The target is a bacterial ATP-dependent helicase, or possibly one domain of it.

Target sequence: MSRCQARPRGRREPHTVSLFDGPVPVIGLFRNEAEEAAAVGAWIAERLREGCAPDEVGILVRPQGEVARPRAAVKAAGAKGTEFDEKVEVVPGAVSISQMHLAKGLEFRAVAVMACDDEVLPLQERVESVTDEADLEEVYETERHLLYVACTRARDNLWVSGAGAGSEFLRDVTG

Starting binder sequence: MREELREAFERFGLEIEDVISLDDFEVYKLKLRGPDFTESLVKALAEVYRRRLKRRFGIEFNISYEKDEDGDWYYIVRR

The two are predicted to dock like this:
Amino acid sequence: MSRCQARPRGRREPHTVSLFDGPVPVIGLFRNEAEEAAAVGAWIAERLREGCAPDEVGILVRPQGEVARPRAAVKAAGAKGTEFDEKVEVVPGAVSISQMHLAKGLEFRAVAVMACDDEVLPLQERVESVTDEADLEEVYETERHLLYVACTRARDNLWVSGAGAGSEFLRDVTG
Amino acid sequence: MREELREAFERFGLEIEDVISLDDFEVYKLKLRGPDFTESLVKALAEVYRRRLKRRFGIEFNISYEKDEDGDWYYIVRR
């Protein structure tokens, strides 16, 4: 890590979920999935009006089972969407929809990270499968890292949202 | 509230074993499902679920835990 202010000219150190060098996120919690999707749709539409090409926008969720939420958001924006598989191929003119783990190595001008709900992040099936406290700590650490990776794919604009109370990890995004 | 709590427990992977009605709320006995647990894990998971219930319902639930004669772990959840 290095940061320009960490010594006379600056230094930076690594940390778990920090957006020091990234865009300031817009963070929202919504009563339900439909309200989240509508809000994200409006946010996408605004990015497009500002000159962002659809293929410069990425919408990320933790598990495959939550991709219907990004689909609804892209539809609400009036945009065309495409969903990544293991090939991870951006389609010109389409907003990319992907799971967090597939987004490593990609970069978008604008990223929305959706579906940051309690049982989704950390993924409940992983929490249920632990056999001791060390495993639980590892699940928490790796799931936080996935969120960090997702958030750092954004160059200019970052949105983070969930339905209901939201994931406890959202406090890490706010600082 | 009662239906929302039951749904939450189901999503946590907890089986409702018994429900005792009190004047203004219910006490839930929940069986832990899955592999063998250490007490330290049971305690850590109780804290996870307490935080989730607080965020979802705005209530500081009390969660205690016990192990029965057969080695099964339970949470006792009350307001």
């Amino acid at each position: 890590m290095s940061r320009c202010q960490a010594r006379p000219r600056g230094r930076r150190e690594p940390h778990t979920v920090s957006l020091f060098d990234g865009p300031v996120p817009v963070i929202g919690l919504f009563r339900n999935e439909a309200e989240e999707a509508a809000a994200v749709g409006a946010w996408i539409a605004e990015r497009l009006r500002e000159g962002c090409a659809p293929d410069e926008v990425g919408i990320l969720v933790r598990p495959q089972g939550e991709v219907a939420r990004p689909r609804a958001a892209v539809k609400a924006a009036g945009a065309k969407g495409t969903e990544f598989d293991e090939k991870v191929e951006v389609v010109p003119g389409a907003v990319s929809i992907s799971q967090m783990h597939l987004a490593k190595g990609l970069e978008f001008r604008a990223v929305a990270v959706m579906a940051c709900d309690d049982e989704v992040l950390p993924l409940q099936e992983r929490v249920e499968s632990v056999t001791d406290e060390a495993d639980l700590e590892e699940v928490y650490e790796t799931e936080r890292h996935l969120l960090y990776v997702a958030c750092t794919r954004a160059r200019d604009n970052l949105w983070v949202s969930g339905a209901g109370a939201g994931s406890e990890f959202l406090r890490d995004v706010t600082g | 509230m009662r239906e929302e709590l039951r749904e939450a427990f189901e999503r946590f992977g907890l089986e409702i074993e018994d429900v005792i009605s009190l004047d203004d709320f219910e006490v839930y006995k929940l069986k832990l499902r899955g592999p063998d647990f250490t007490e330290s894990l049971v305690k850590a998971l109780a804290e996870v679920y307490r935080r989730r219930l607080k965020r979802r319902f705005g209530i500081e639930f009390n969660i205690s835990y016990e192990k029965d004669e057969d080695g099964d772990w339970y949470y006792i959840v009350r307001r």

Nothing here has been measured: every structure and every effect on binding is a computed prediction.

Is the target predicted to be bound less tightly after F12W? No, more tightly. In the binder's first helix, F12 hydrogen-bonds through its backbone to the target's Q124. Tryptophan keeps that bond, and also lies against the target's E119 and hydrogen-bonds to it. Its larger ring carries an NH donor that phenylalanine lacks, which probably explains the gain, even though the binder's R52 and R55 lose their contacts with the target's D118. This mutant becomes the baseline.

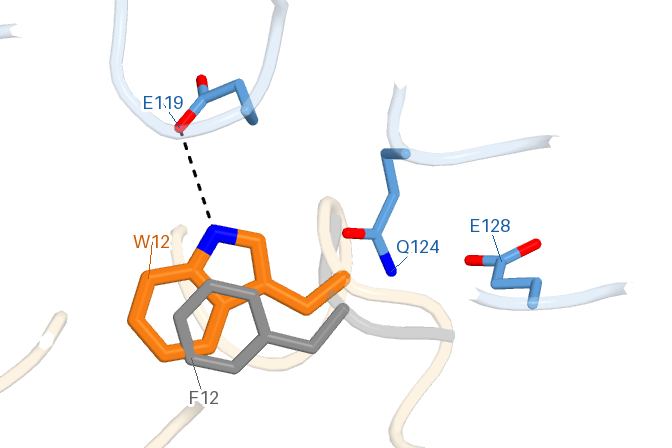
F12W is shown with the old side chain in gray, the new one in orange, and the target's E119, Q124 and E128 in blue. In every panel, a dashed line is a polar contact in that particular model; the text counts only contacts that most of the models share.

Which word fits the predicted binding of the V48Y mutant, stronger or weaker? Weaker, by a wide margin. V48, in the binder's second helix, rests against the target's Y140. With tyrosine there, no reliable placement of the binder emerges, so there are no new contacts to inspect. A spot that suits a compact hydrophobic side chain may have no room for a long aromatic one. The baseline keeps V48.

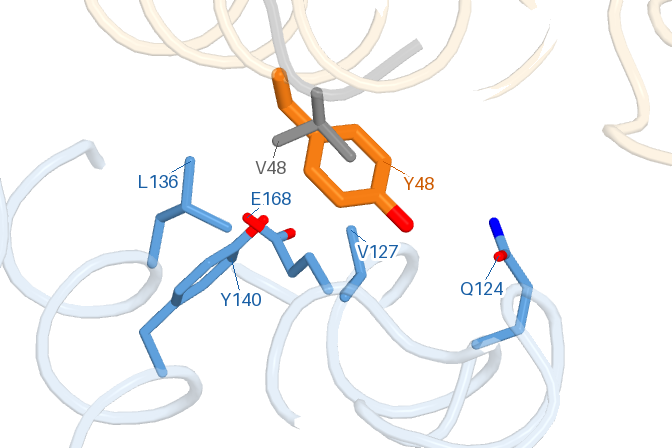
V48Y is shown with the target's Q124, V127, L136, Y140 and E168.

Does R33K make this a weaker binder in the model? No, predicted binding is essentially unchanged. Position 33 lies in a binder loop, where neither arginine nor lysine makes a lasting contact with the target. The change also preserves the positive charge, so little effect is a reasonable result. It is not carried forward.

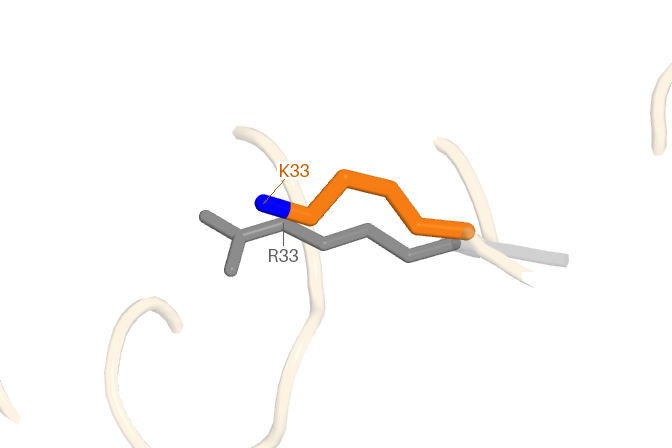
R33K is shown with no target residue near enough to draw.

Is the target expected to be held less tightly after L41Y+R51P+R52E? Yes, much less tightly. All three positions are in the binder's second helix. In the baseline, L41 nestles against the target's V130, T131, D132 and L136, R51 forms a salt bridge with E168, and R52 hydrogen-bonds to Q124. The mutant has no dependable bound arrangement. Proline tends to disrupt a helix, and glutamate brings negative charge to an acidic surface, but blame cannot be assigned among simultaneous changes. None is kept.

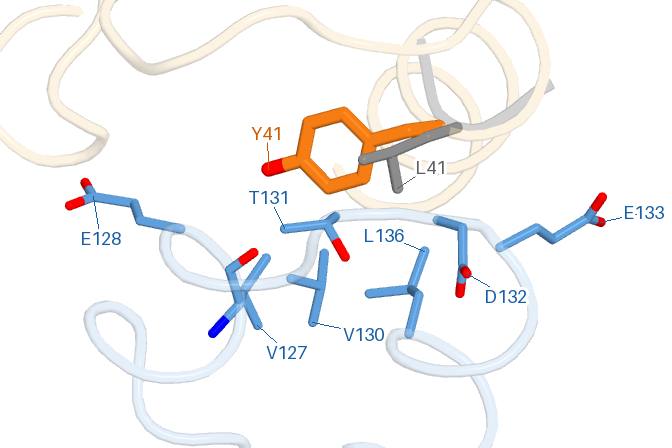
L41Y, laid onto the earlier design's pose, is shown with the target's V127, E128, V130, T131, D132, E133 and L136.

Is the R51M mutant's computed binding stronger or weaker? Far weaker. Methionine is long, flexible and comfortable in a helix, but it is uncharged and cannot replace the salt bridge from the binder's R51 to the target's E168. The model no longer settles on a complex. Since this change is made alone, it suggests that the charge pair is an important anchor. R51 stays.

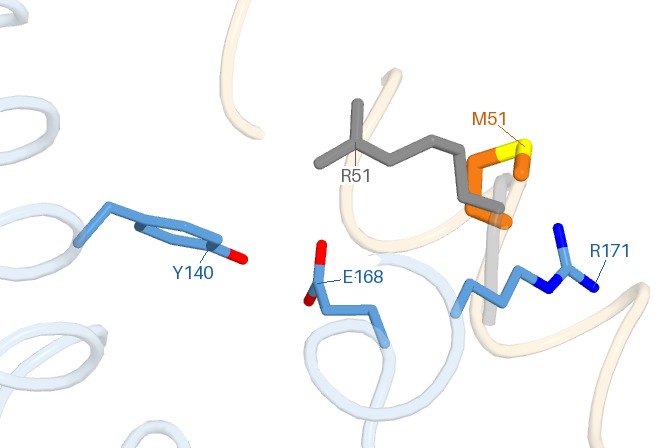
R51M is shown with the target's Y140, E168 and R171.

Does W12L+D36H+L41H weaken predicted binding? Yes, greatly. Leucine lacks the ring NH with which the binder's W12 can bond to the target's E119. Histidine at 41 puts a polar ring where leucine meets the target's V130, T131, D132 and L136, while D36, in a binder loop, only grazes T131 to begin with. The mutant's position on the target is uncertain. The changes at 12 and 41 are the likelier causes, though this mutant cannot separate them, and the baseline stands.

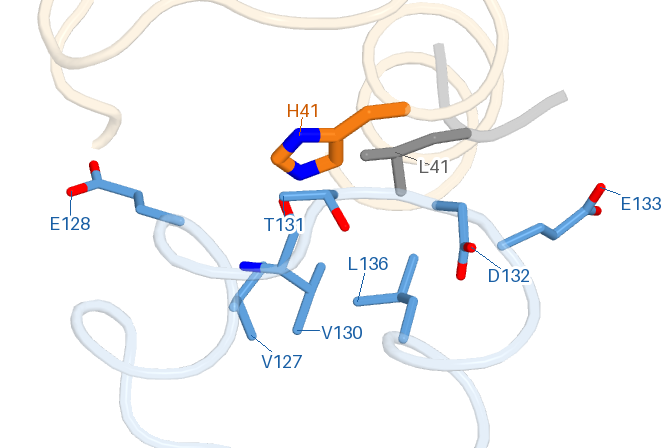
L41H is shown with the target's V127, E128, V130, T131, D132, E133 and L136.

Will the modelled hold on the target be looser after R11E+W12Y+R52K? Yes, looser. The binder's R11 forms a salt bridge with the target's E119, W12 touches E119 and Q124, and R52 hydrogen-bonds to Q124. The mutant reverses the first residue's charge, shrinks the second's ring and shortens the third's reach, and it yields no trustworthy docking. Any of these could contribute, and all are discarded.

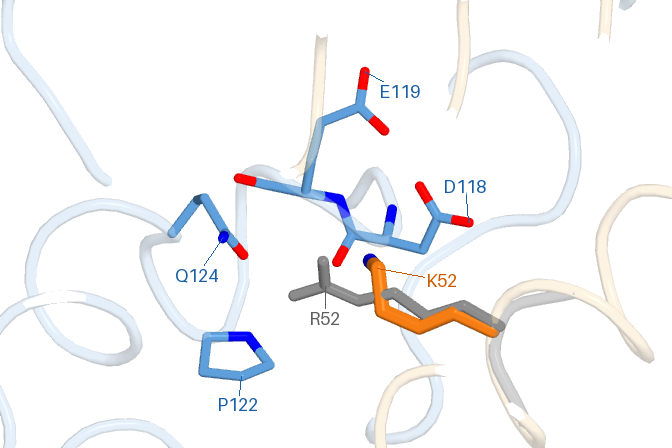
R52K, laid onto the earlier design's pose, is shown with the target's D118, E119, P122 and Q124.

Stronger or weaker: which describes the L41A mutant's predicted binding? Much stronger. Alanine gives up leucine's contacts with the target's V130 and L136 while still touching T131 and D132. Meanwhile the binder's T38 gains hydrogen bonds to the backbone of T131, including a backbone-to-backbone link, and its L45 now meets V127. One reading is that leucine's branched shape kept the binder from settling against this target loop. The benefit seems to come through neighboring residues, and the mutant becomes the baseline.

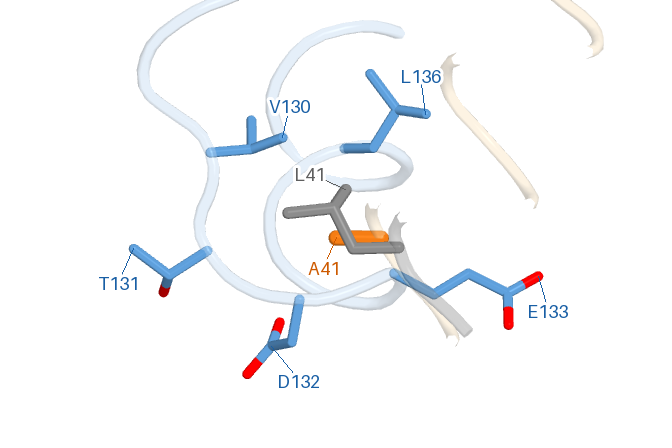
L41A is shown with the target's V130, T131, D132, E133 and L136.

Does R11E alone make the design a weaker binder in the prediction? Yes, far weaker. R11, in the binder's first helix, lies against the target's E119 and pairs with its charge. Glutamate would replace that attraction with repulsion, and no convincing complex is found. The reversal is thus damaging by itself on this baseline, and it may also have contributed to the earlier loss with W12Y and R52K. The arginine is retained.

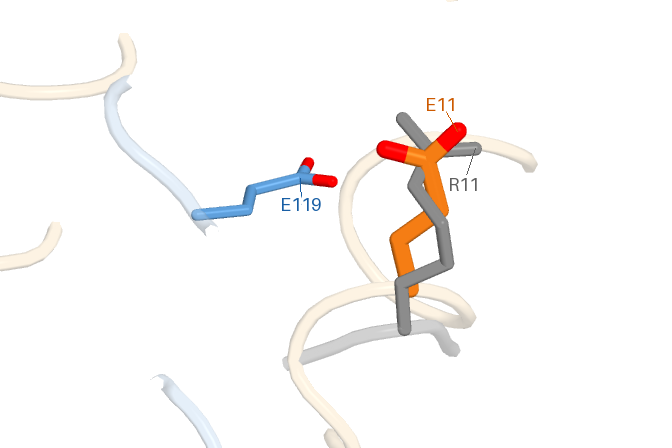
R11E, laid onto the earlier design's pose, is shown with the target's E119.

Is the target predicted to be bound less tightly after A41Y? No, more tightly. Where alanine touches only the target's T131 and D132, tyrosine also reaches V130 and L136 and hydrogen-bonds to the backbone of V127 and V130. The binder's F37 comes to rest on T131, although L45 loses contact with V130 and most of its hold on V127.

Size alone therefore cannot explain position 41. A flat ring tipped with a hydroxyl appears to fit the site while bonding to backbone groups that leucine cannot engage. In hindsight, R51P and R52E are the likelier reasons for the loss in the earlier mutant containing Y41. A41Y joins the baseline.

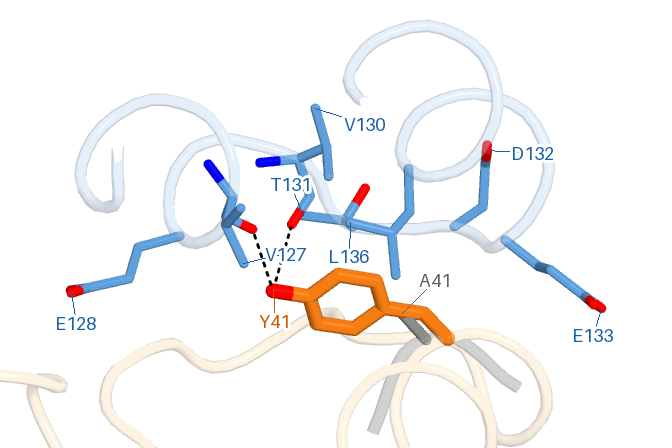
A41Y is shown with the target's V127, E128, V130, T131, D132, E133 and L136.

Should the L45F mutant's modelled binding be called stronger or weaker? Much weaker. L45, one helical turn from the binder's Y41, now only brushes the target's V127 and L136. That might suggest a gap to fill, yet with phenylalanine the model cannot place the binder with any certainty. A rigid ring may crowd the target or Y41, so light contact need not mean spare room. L45 remains.

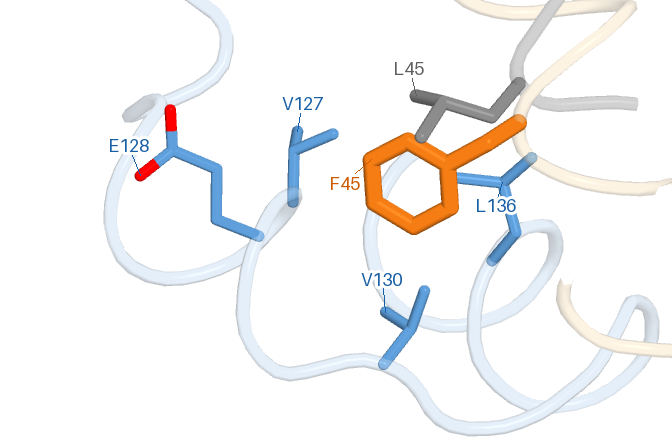
L45F is shown with the target's V127, E128, V130 and L136.

Does Y41F+R55Y+R56F make this a weaker binder by prediction? Yes, considerably weaker. Phenylalanine at 41 lacks the hydroxyl that can bond to the target's backbone at V127 and V130. Further along the same binder helix, R55 leans on the target's E168, and R56 forms salt bridges with D118 and E119 that an uncharged ring cannot make. No binding mode stands out for the mutant. Losing the hydroxyl and losing the charges are both plausible causes, and the baseline keeps all three residues.

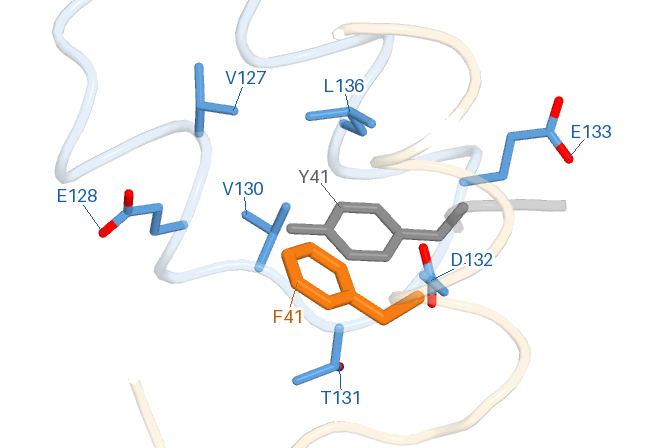
Y41F is shown with the target's V127, E128, V130, T131, D132, E133 and L136.

Will the computed binding be less tight after E26V? No, about equally tight. Position 26 is on the binder's second strand, and neither glutamate nor valine engages the target consistently from there. Valine suits a strand, but that brings no evident benefit at the interface, and the change is dropped.

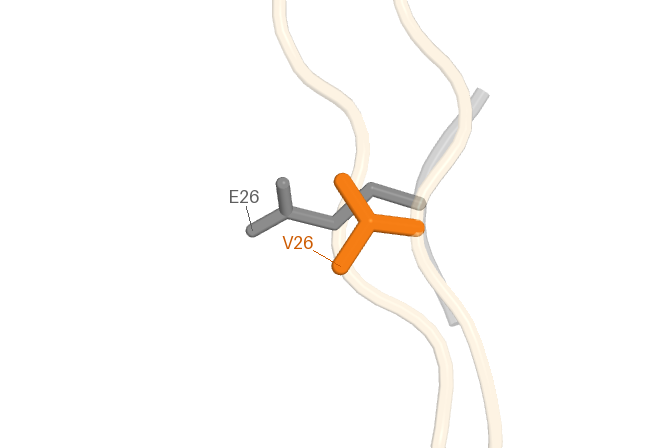
E26V is shown with no target residue within drawing range.

With Y41 now in the baseline, is the R33K mutant's predicted binding stronger or weaker? Neither; it is about equal. As before, this binder loop position has no sustained contact with the target as either arginine or lysine. The remodelling around position 41 has apparently given it no new role, and R33 is kept.

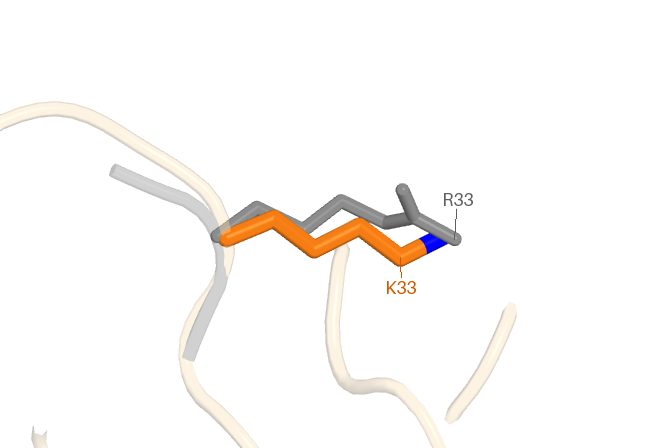
R33K is shown without any target residue, as none lies close enough.

Does D24E+P35K+F37K make the design a weaker binder in the model? No, a stronger one. All three changes are in binder loops. Position 24 has no regular contact with the target before or after, and K35 just reaches the target's T131, which P35 did not. K37 preserves phenylalanine's contact with T131 and adds hydrogen bonds to the backbone of E128 and V130. The binder's S40 also gains a bond to the backbone of E133, while W12 lies less closely against Q124.

Lysine offers a hydrocarbon stem for packing and an amino tip for backbone carbonyls, making F37K the most plausible contributor, though no mutant isolates it. All three changes are carried forward.

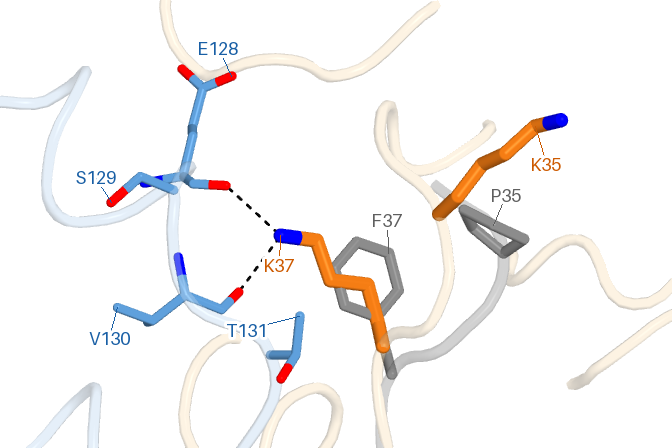
F37K and P35K are shown with the target's E128, S129, V130 and T131.

This last mutant is the best design overall. It differs from the start by F12W+D24E+P35K+F37K+L41Y, has a confidently modelled interface, and is predicted to bind far more strongly.

Final binder sequence: MREELREAFERWGLEIEDVISLDEFEVYKLKLRGKDKTESYVKALAEVYRRRLKRRFGIEFNISYEKDEDGDWYYIVRR

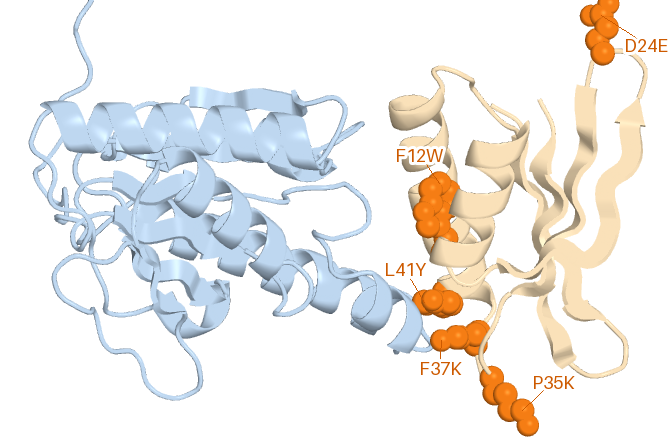
The whole final complex is shown with the target in pale blue, the binder in pale orange, and the side chains that differ from the start as orange spheres.

For this target, the predictions favor positive charge facing the acidic residues: binder R11 against E119, R51 against E168, and R56 against D118 and E119. The evidence is most direct for R11 and R51, each changed alone. Nearby, they favor tryptophan at 12, a large ring that can donate a hydrogen bond to E119, while the binder's W12 backbone, Y49 and R52 bond to the target's Q124.

Along the target's stretch from V127 to E133, the predictions favor side chains that both pack and bond to exposed backbone. Tyrosine does best of the residues tried at binder position 41, supported by K37, T38 and S40, with A44 resting against the target's E133. Binder positions 45 and 48 appear to need modest aliphatic side chains, leucine near the target's V127 and L136 and valine against Y140.

The models argue against aromatic rings at 45 or 48, against reversing the charge at 11 or removing it at 51, and, less directly, against proline or an added acidic residue on the second helix's binding face. Changes at 26 and 33, away from the interface, make little predicted difference.